Interviewer: An arginine on one of the target's strands sits between an aspartate of the antibody's light chain and a phenylalanine of its heavy chain. The target is a MOSC domain-containing protein from Intrasporangiaceae, and the binder is an Fv.

Target: MTTRVTQIHTYPVKGQPGTDLDECVVEAEGMAGDRRKKAALHLVAKSDAATTRANLVVDISADALRSFIGARLRVGDIVVGITGSARNCPGVYAEVVTSGEVHLGDVVAPVEKRTDSPIRA

Starting design: VH: EVQLQQSGAEVVRSGASVKLSCTASGFTFTGFFIHWVKQRPEKGLEWIGWINNDGETRYVPKFQGKATMTADTSSNTAYLQLSSLTSEDTAVYYCNAQTFSSYSPEDYWGQGTLVTVSA VL: DIVMTQSQKFMSTSVGDRVSITCKASQNVLNFVAWYQQKPGQSPKLMIYSASNRYTGVPDRFTGSGSGTDFTLTISNMQSEDLADYFCQQDYSRQITFGAGTKLELK

The two are predicted to dock like this:
């Protein structure tokens, strides 16, 4: 199974409902329109999405997501570095290594994994 | 002042175990990965693995079973235990605290601990 | 394993020289390369991170360059305190590896 982004959210105002997006510009300090926080990005497993105010929801297990701590992931056109577990909630925090855009359905993979592109002509 | 202070040199018998320590002062391990690095003159620097503030670990496969990393967050101390010592384990062992950051890394090294394994 | 190859084990140099130390990765590691300096009896010191960024306190005469597989540490106007071993290191993969080092020596 290929791991993909299943939800994208920003939280412009602390304590208020977030914004659900199909795509978002991601800059060095985080998602455009998101409030500035200690961590640029918060990622969670799909199973934790309903209970967590995260920026990106990924369709892998929570344990698999945690296994990427100390690694870099390619998420579509961006690269993120997984810096540690979230302190008071599920998921992991990340820094933005390479800016760009994220879209629903973007592939998520470790940067060291081989990139095969068999389907586009 | 930020400092990593490692435990003193060890002379130990082949087959025994040893536990090295690395204590931080001037900062806490929160947000850091504590790496352990082995150095022998002819073999250069070999990364053993890291432990983080949550107790998560990663090891190079050759050190799994040889090395065990632990940490005590209340004392800001990380530990490296080496088991079933052989002459190949004679080396200087460094602890290294790093943030995992591409923009503003912090990188602190201990002074190293010499372990000498005798027959 | 990603192998980091420093083809020159020793380099002879003089004060004031421009010195270039090379490092080749066995596969594309993007820019996830660091350079460390180590003097006898001392721990390593970070000099360059992310291929080209100087770490805090590192003099401007140290310059990192390269991406992908080929990386260079350049010391312009070499000083006597720069005589040391220099190691490249990749953290692109989840198993960090170091080059074997290049030792700068006086001619």
């Amino acid at each position: 199974m290929t791991t993909r982004v299943t939800q994208i959210h920003t939280y412009p105002v602390k304590g208020q409902p977030g914004t659900d997006l199909d795509e978002c510009v991601v800059e060095a300090e985080g998602m455009a329109g998101d409030r500035r926080k200690k961590a640029a990005l918060h990622l969670v497993a799909k199973s934790d999405a309903a209970t967590t105010r995260a920026n990106l929801v990924v369709d892998i297990s929570a344990d698999a997501l945690r296994s990427f701590i100390g690694a870099r992931l390619r998420v579509g056109d961006i690269v993120v570095g997984i810096t540690g577990s979230a302190r008071n909630c599920p998921g992991v925090y990340a820094e933005v290594v390479t800016s760009g855009e994220v879209h629903l359905g973007d592939v998520v993979a470790p940067v060291e994994k081989r990139t095969d592109s068999p389907i586009r002509a | 002042e930020v400092q990593l202070q490692q435990s003193g040199a060890e002379v130990v018998r082949s087959g025994a175990s040893v536990k090295l320590s690395c204590t931080a002062s001037g900062f806490t391990f929160t947000g850091f990965f504590i790496h352990w690095v082995k150095q022998r003159p002819e073999k250069g620097l070999e990364w053993i693995g890291w432990i983080n503030n949550d107790g998560e670990t990663r090891y190079v496969p050759k050190f799994q079973g040889k090395a065990t990393m632990t940490a005590d967050t209340s004392s800001n101390t990380a530990y490296l235990q080496l088991s079933s010592l052989t002459s190949e384990d004679t080396a200087v062992y460094y602890c290294n605290a790093q943030t995992f950051s591409s923009y503003s890394p912090e990188d602190y090294w201990g002074q190293g601990t010499l372990v000498t394994v005798s027959a | 394993d990603i192998v980091m190859t420093q083809s020159q084990k020793f380099m002879s140099t003089s004060v004031g020289d421009r010195v270039s130390i090379t490092c080749k990765a066995s596969q594309n590691v993007l820019n996830f390369v660091a350079w460390y300096q180590q003097k006898p009896g001392q721990s390593p010191k970070l000099m360059i991170y992310s291929a080209s960024n100087r770490y805090t306190g590192v003099p401007d005469r140290f310059t990192g360059s390269g991406s992908g597989t080929d990386f260079t540490l350049t010391i312009s106007n070499m000083q006597s305190e720069d005589l040391a071993d220099y190691f490249c290191q990749q953290d692109y993969s989840r198993q960090i590896t170091f080059g074997a080092g290049t030792k700068l020596e006086l001619k």

How should we read this interface?

Designer: Every structure and binding effect here is computed, not measured. Numbering runs sequentially along each chain, so that arginine is target R72, with light D91 and heavy F100 beside it. The best design so far is our template, and each new design is compared with it.

Interviewer: Take light R94K, in CDR-L3. The arginine rests against target F68 and A71 and forms a salt bridge with E112. What does lysine do?

Designer: Predicted affinity is lower. Lysine makes only a backbone hydrogen bond to target E112, and elsewhere heavy E56 stops lying against target R66. Charge alone seems insufficient: arginine's longer reach and flat end probably help it span this surface.

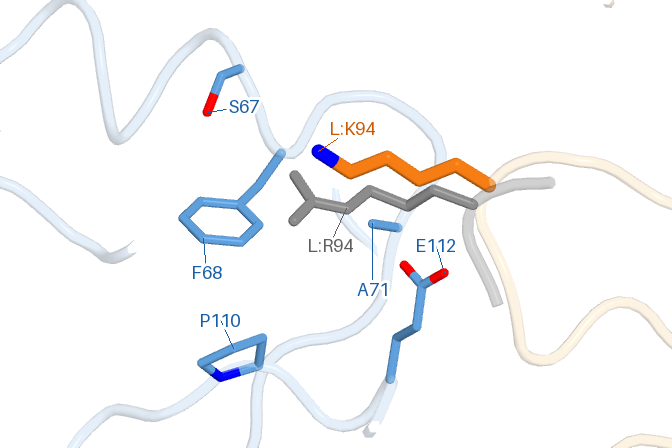
Light R94K near target F68, A71 and E112, with the old side chain gray, the new one orange and the target's residues blue. The close-ups each come from a single predicted structure, whose polar contacts are dashed; the description keeps to bonds found in a majority of the models.

Interviewer: What about heavy G31N/F33L, in CDR-H1? G31 has no stable contact, while F33 lies against target I69, G70 and T83.

Designer: The pair is predicted to weaken binding greatly. N31 hydrogen-bonds to the backbone of target K38, but L33 keeps only G70. Heavy F100 also shifts, gaining target E95 and losing A71. Leucine may cover the strands less well than a ring, though either mutation could be responsible.

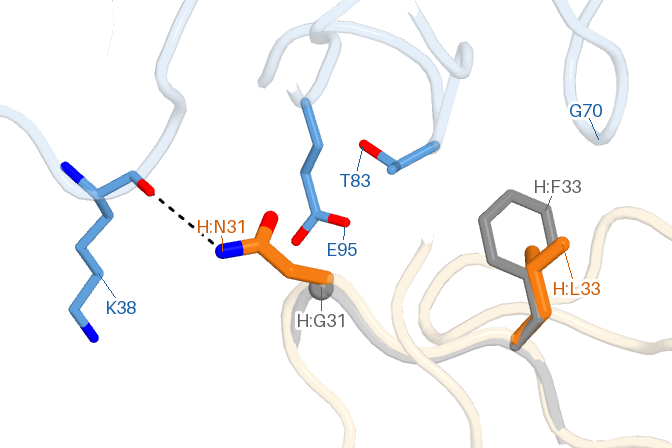
Heavy G31N/F33L with target K38, G70, T83 and E95, the old binder laid onto the new pose.

Interviewer: And light R94N, replacing the arginine that meets target F68, A71 and E112?

Designer: It is far less likely to bind, by the model. Asparagine only grazes target E112, and heavy R58 loses its hydrogen bond to the backbone of target I69. Being short and neutral, it gives up more of arginine's character than lysine does, which may explain the larger drop.

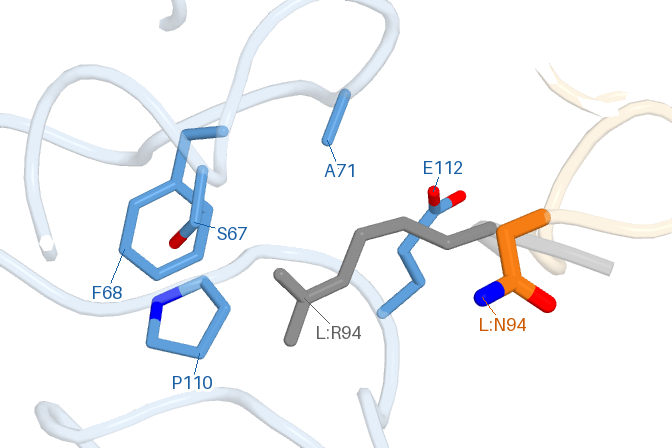
Light R94N with target F68, A71 and E112.

Interviewer: Heavy S101, in CDR-H3, makes no consistent contact. How does S101D fare?

Designer: It is expected to reduce affinity sharply. Yet the aspartate forms a salt bridge with target R72 and touches G81 and V97, so the contacts don't explain the result. Perhaps burying a charge near target E95 costs more than the bridge repays, especially as R72 already has a partner.

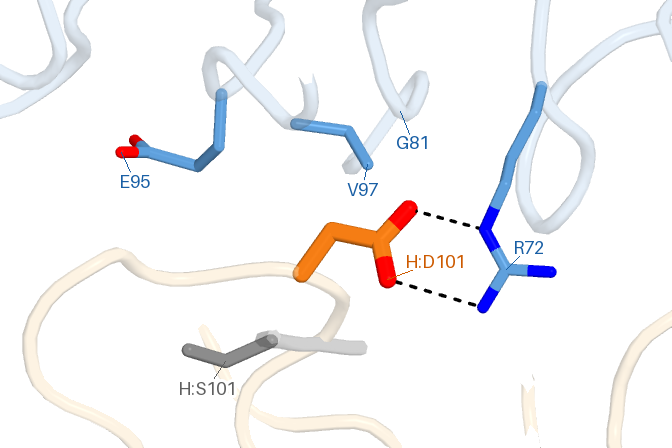
Heavy S101D with target R72, G81, E95 and V97.

Interviewer: Now heavy R58T with light D91Q. R58, in CDR-H2, hydrogen-bonds to the backbone of target S67 and I69. D91 holds target R72 through a salt bridge and a backbone hydrogen bond.

Designer: This design is much less likely to bind, by the model, which cannot place it reliably on the target. Threonine presumably lacks the reach for those backbone bonds, and glutamine has no charge to offer R72. We can't separate their effects.

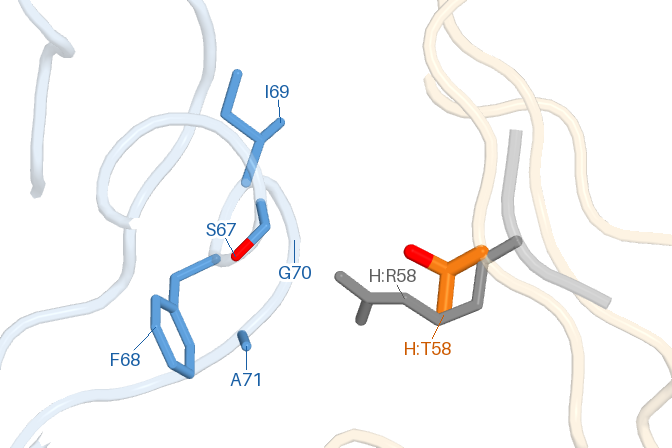
Heavy R58T with target S67, F68, I69, G70 and A71.

Interviewer: What happens with heavy F100N and light Y92H? F100 covers target G70, A71, R72, G81, I82 and T83. Y92 leans on target V111 and E112 and hydrogen-bonds to the V111 backbone.

Designer: Predicted affinity is far lower, and no dependable binding arrangement emerges. Target G70 and G81 have no side chains, leaving a flat patch that should suit a ring better than a small amide. Histidine's shorter reach may contribute too.

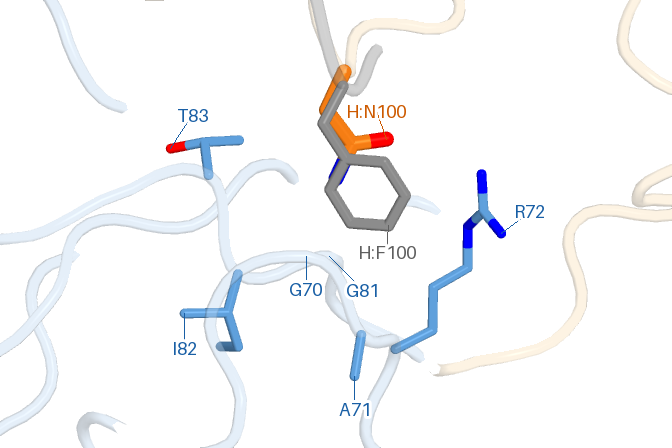
Heavy F100N with target G70, A71, R72, G81, I82 and T83, the variant laid onto the earlier design's pose.

Interviewer: Further along CDR-H3, heavy S102 touches target V97, and Y103 sits against target A28, V96 and V97. What of S102P/Y103F?

Designer: It is predicted to bind more weakly. Both new residues keep those contacts, although heavy F33 loses target I69 and heavy E56 comes off target R66. The cause is unclear; proline might constrain the loop, or the tyrosine hydroxyl might matter.

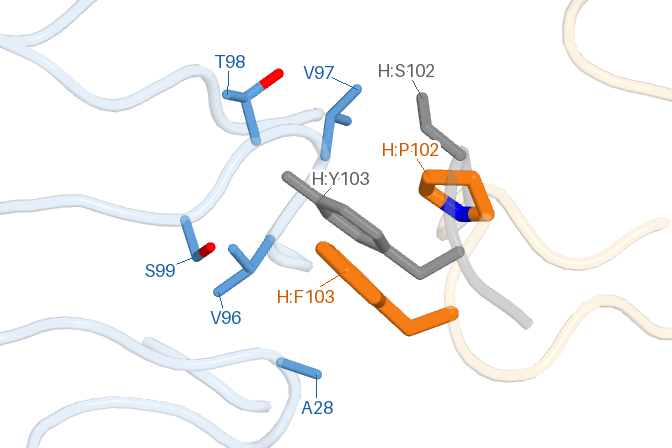
Heavy S102P/Y103F with target A28, V96, V97 and S99, the old binder laid onto the new pose.

Interviewer: Heavy S101H/Y103S changes the serine with no stable contact and the tyrosine on target A28, V96 and V97. What follows?

Designer: That combination is expected to reduce affinity. H101 meets target E95, S103 just brushes A28, and the binder shifts, taking light R94 off target A71. Lost nonpolar contact at 103 or added bulk at 101 could be the cause.

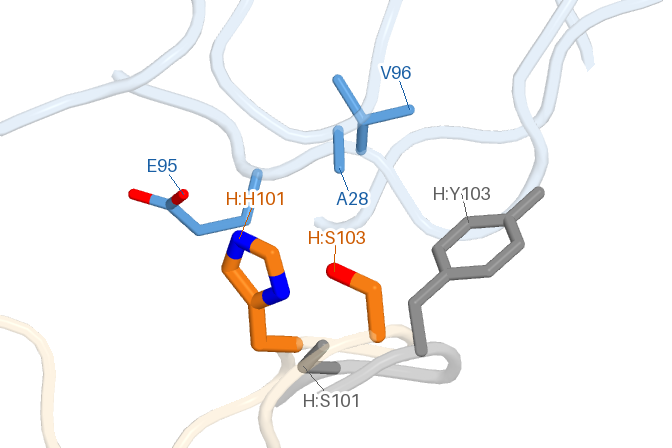
Heavy S101H/Y103S with target A28, E95 and V96, the old binder laid onto the new pose.

Interviewer: And heavy D54G/Y103V? D54, in CDR-H2, only skims target S85, and Y103 again starts on target A28, V96 and V97.

Designer: Predicted affinity is higher, so this becomes the template. G54 has no lasting contact, and V103 keeps only target A28. Heavy E56 gains a hydrogen bond to target S85 while leaving R66; heavy F33 loses target I69, and light R94 loses target A71. Glycine may let CDR-H2 settle differently, but this design alone can't assign the credit.

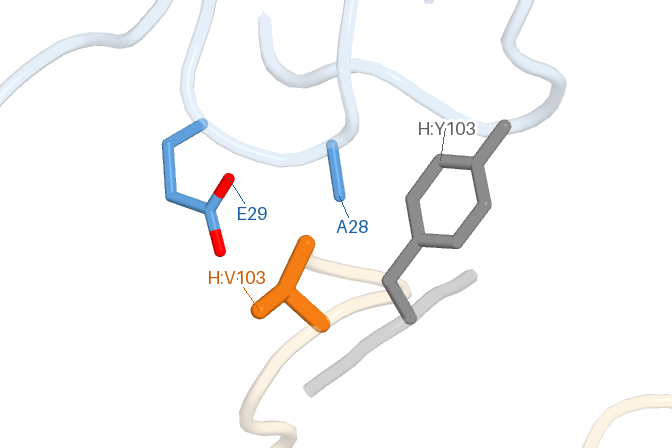
Heavy Y103V with target A28 and E29, the old binder laid onto the new pose.

Interviewer: Heavy V103Y then restores the tyrosine, where valine touches just target A28. What comes of that?

Designer: It is predicted to strengthen binding, and is carried forward. Tyrosine contacts target A28 and V96 and hydrogen-bonds to the S99 backbone, apparently using both ring and hydroxyl. The template now differs from the start only by heavy D54G, so that mutation accounts for the earlier predicted gain, despite the valine.

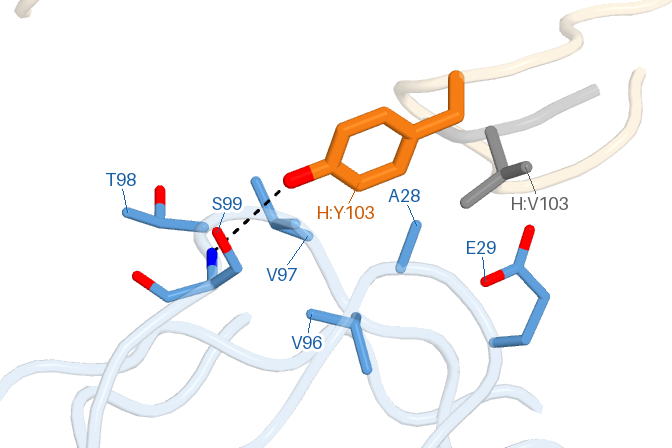
Heavy V103Y with target A28, V96, V97 and S99.

Interviewer: Consider heavy F33L/E56A. In this template, F33 rests on target G70 and T83. E56 lies along target I69 and hydrogen-bonds to both the side chain and backbone of S85.

Designer: The pair is predicted to weaken binding severely, and the model finds no convincing way to seat it. Alanine cannot make glutamate's side-chain hydrogen bonds. F33L has now appeared twice with a large predicted loss, which casts suspicion on it, but never on its own.

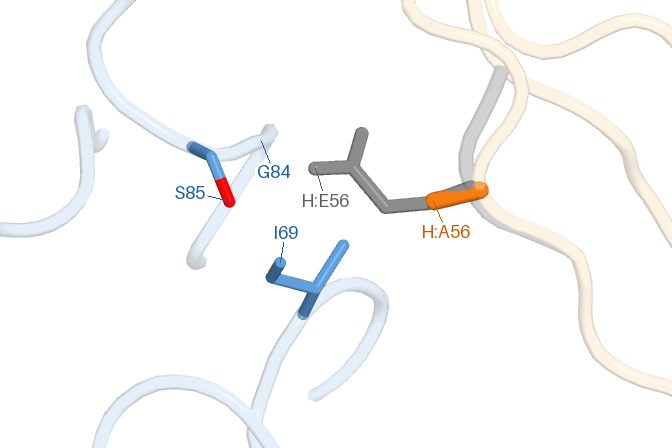
Heavy E56A with target I69, G84 and S85, the variant laid onto the earlier design's pose.

Interviewer: How about heavy S102Y/Y103T? S102 touches target V97, while Y103 meets target A28, V96 and the S99 backbone.

Designer: This one is predicted to bind much more weakly. Y102 keeps target V97 and adds a hydrogen bond to R72, but T103 hardly reaches A28. A ring at 102 doesn't seem to substitute for one at 103, and it may crowd the area around R72.

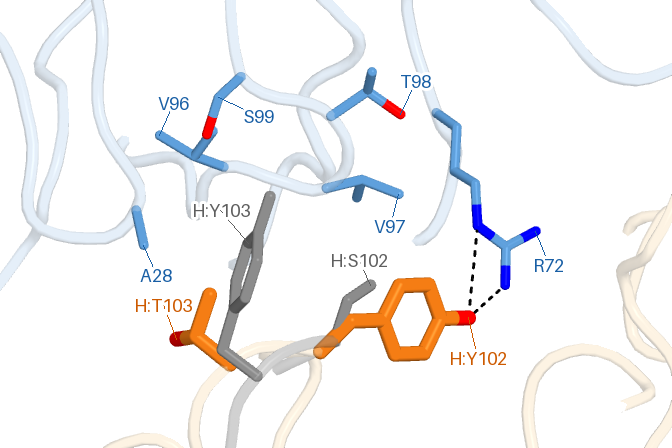
Heavy S102Y/Y103T with target A28, R72, V96, V97 and S99.

Interviewer: Heavy S104 has no regular contact, and light L30, in CDR-L1, only grazes target V111. What do heavy S104F and light L30E do together?

Designer: They are expected to enhance affinity, and both enter the template. F104 lies against target A28 and E29, and E30 forms a salt bridge with target R74. Heavy S102 gains a hydrogen bond to the target V97 backbone and heavy Y103 another to target S99, while heavy R58 loses its bond to target S67. Both mutations plausibly extend the interface from underused positions, though their shares are unknown.

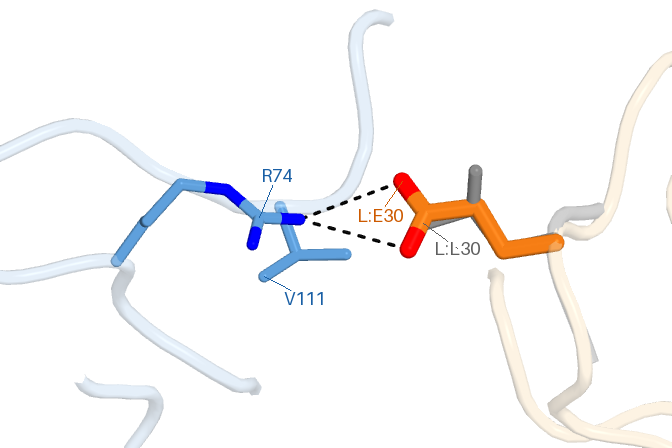
Light L30E with target R74 and V111.

Interviewer: Next is heavy T57Y with light Y92E. T57, in CDR-H2, makes no stable contact. Y92 rests on target V111 and E112 and now hydrogen-bonds to the backbone of V111 and K113.

Designer: Predicted affinity is lower. Y57 reaches target R120 and A121, with a backbone-to-backbone hydrogen bond to R120, but E92 retains only target E112. Heavy R58 loses its bond to target I69, and light R94 its backbone bond to E112. Placing one glutamate beside another is probably unfavorable, and contacts with the target's tail may not compensate.

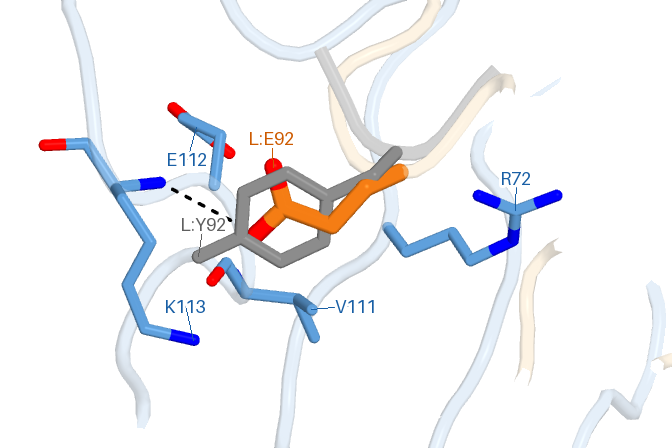
Light Y92E with target R72, V111, E112 and K113.

Interviewer: And light S93T/R94Y? S93 touches target E112. R94 lies against target F68, A71 and I119, with a backbone hydrogen bond to E112.

Designer: It is less likely to bind, by the model. T93 scarcely meets target E112, and Y94 instead contacts and hydrogen-bonds to target T115. Light Y92 loses its bond to target K113, and heavy R58 trades target I69 for S67. Leaving F68 and A71 is a plausible cost, shared with the other replacements at 94, though S93T may contribute.

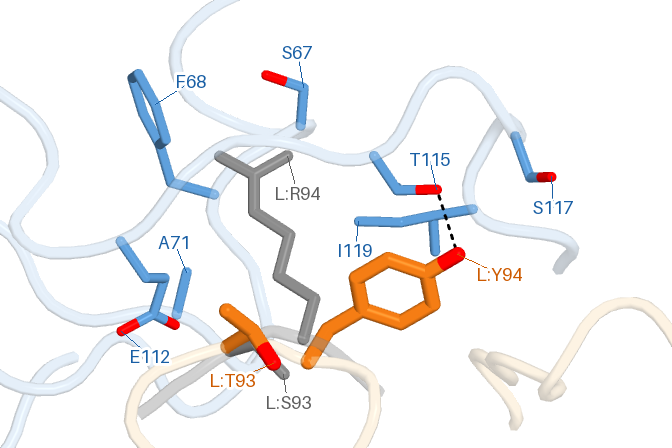
Light S93T/R94Y with target F68, A71, E112, T115 and I119.

Interviewer: Which design comes out best overall?

Designer: The one carrying heavy D54G/S104F and light L30E. It is predicted to bind much more tightly than the start, with a confidently modelled interface.

Final design: VH: EVQLQQSGAEVVRSGASVKLSCTASGFTFTGFFIHWVKQRPEKGLEWIGWINNGGETRYVPKFQGKATMTADTSSNTAYLQLSSLTSEDTAVYYCNAQTFSSYFPEDYWGQGTLVTVSA VL: DIVMTQSQKFMSTSVGDRVSITCKASQNVENFVAWYQQKPGQSPKLMIYSASNRYTGVPDRFTGSGSGTDFTLTISNMQSEDLADYFCQQDYSRQITFGAGTKLELK

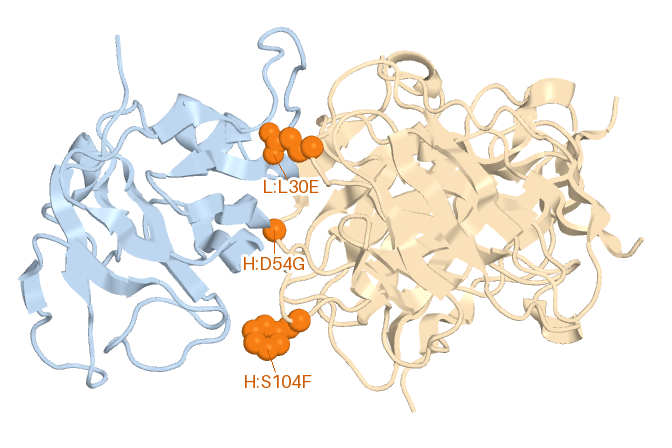
The whole final complex, with the target pale blue, the binder pale orange and the side chains that differ from the start as orange spheres.

Interviewer: So what does this target want from a binder?

Designer: The predictions favor aromatic rings at heavy 33, 50 and 100 over the strand surface around target G70 and T83, and aspartate at light 91 against target R72. They favor tyrosine at light 92 and arginine at light 94 beside target V111, E112 and F68, with heavy E56 and R58 hydrogen-bonding to target S85 and I69. Many of these preferences rest on paired mutations, and heavy W50 is never varied.

The clearest support is for arginine at light 94, glycine at heavy 54 and tyrosine at heavy 103, which reaches target V96 and S99. At the edges, phenylalanine at heavy 104 near target A28 and glutamate at light 30 facing target R74 are favored as a pair. The predictions argue for keeping serine at heavy 101 and 102, and against shrinking the central rings, putting aspartate at heavy 101 or adding an acid beside target E112.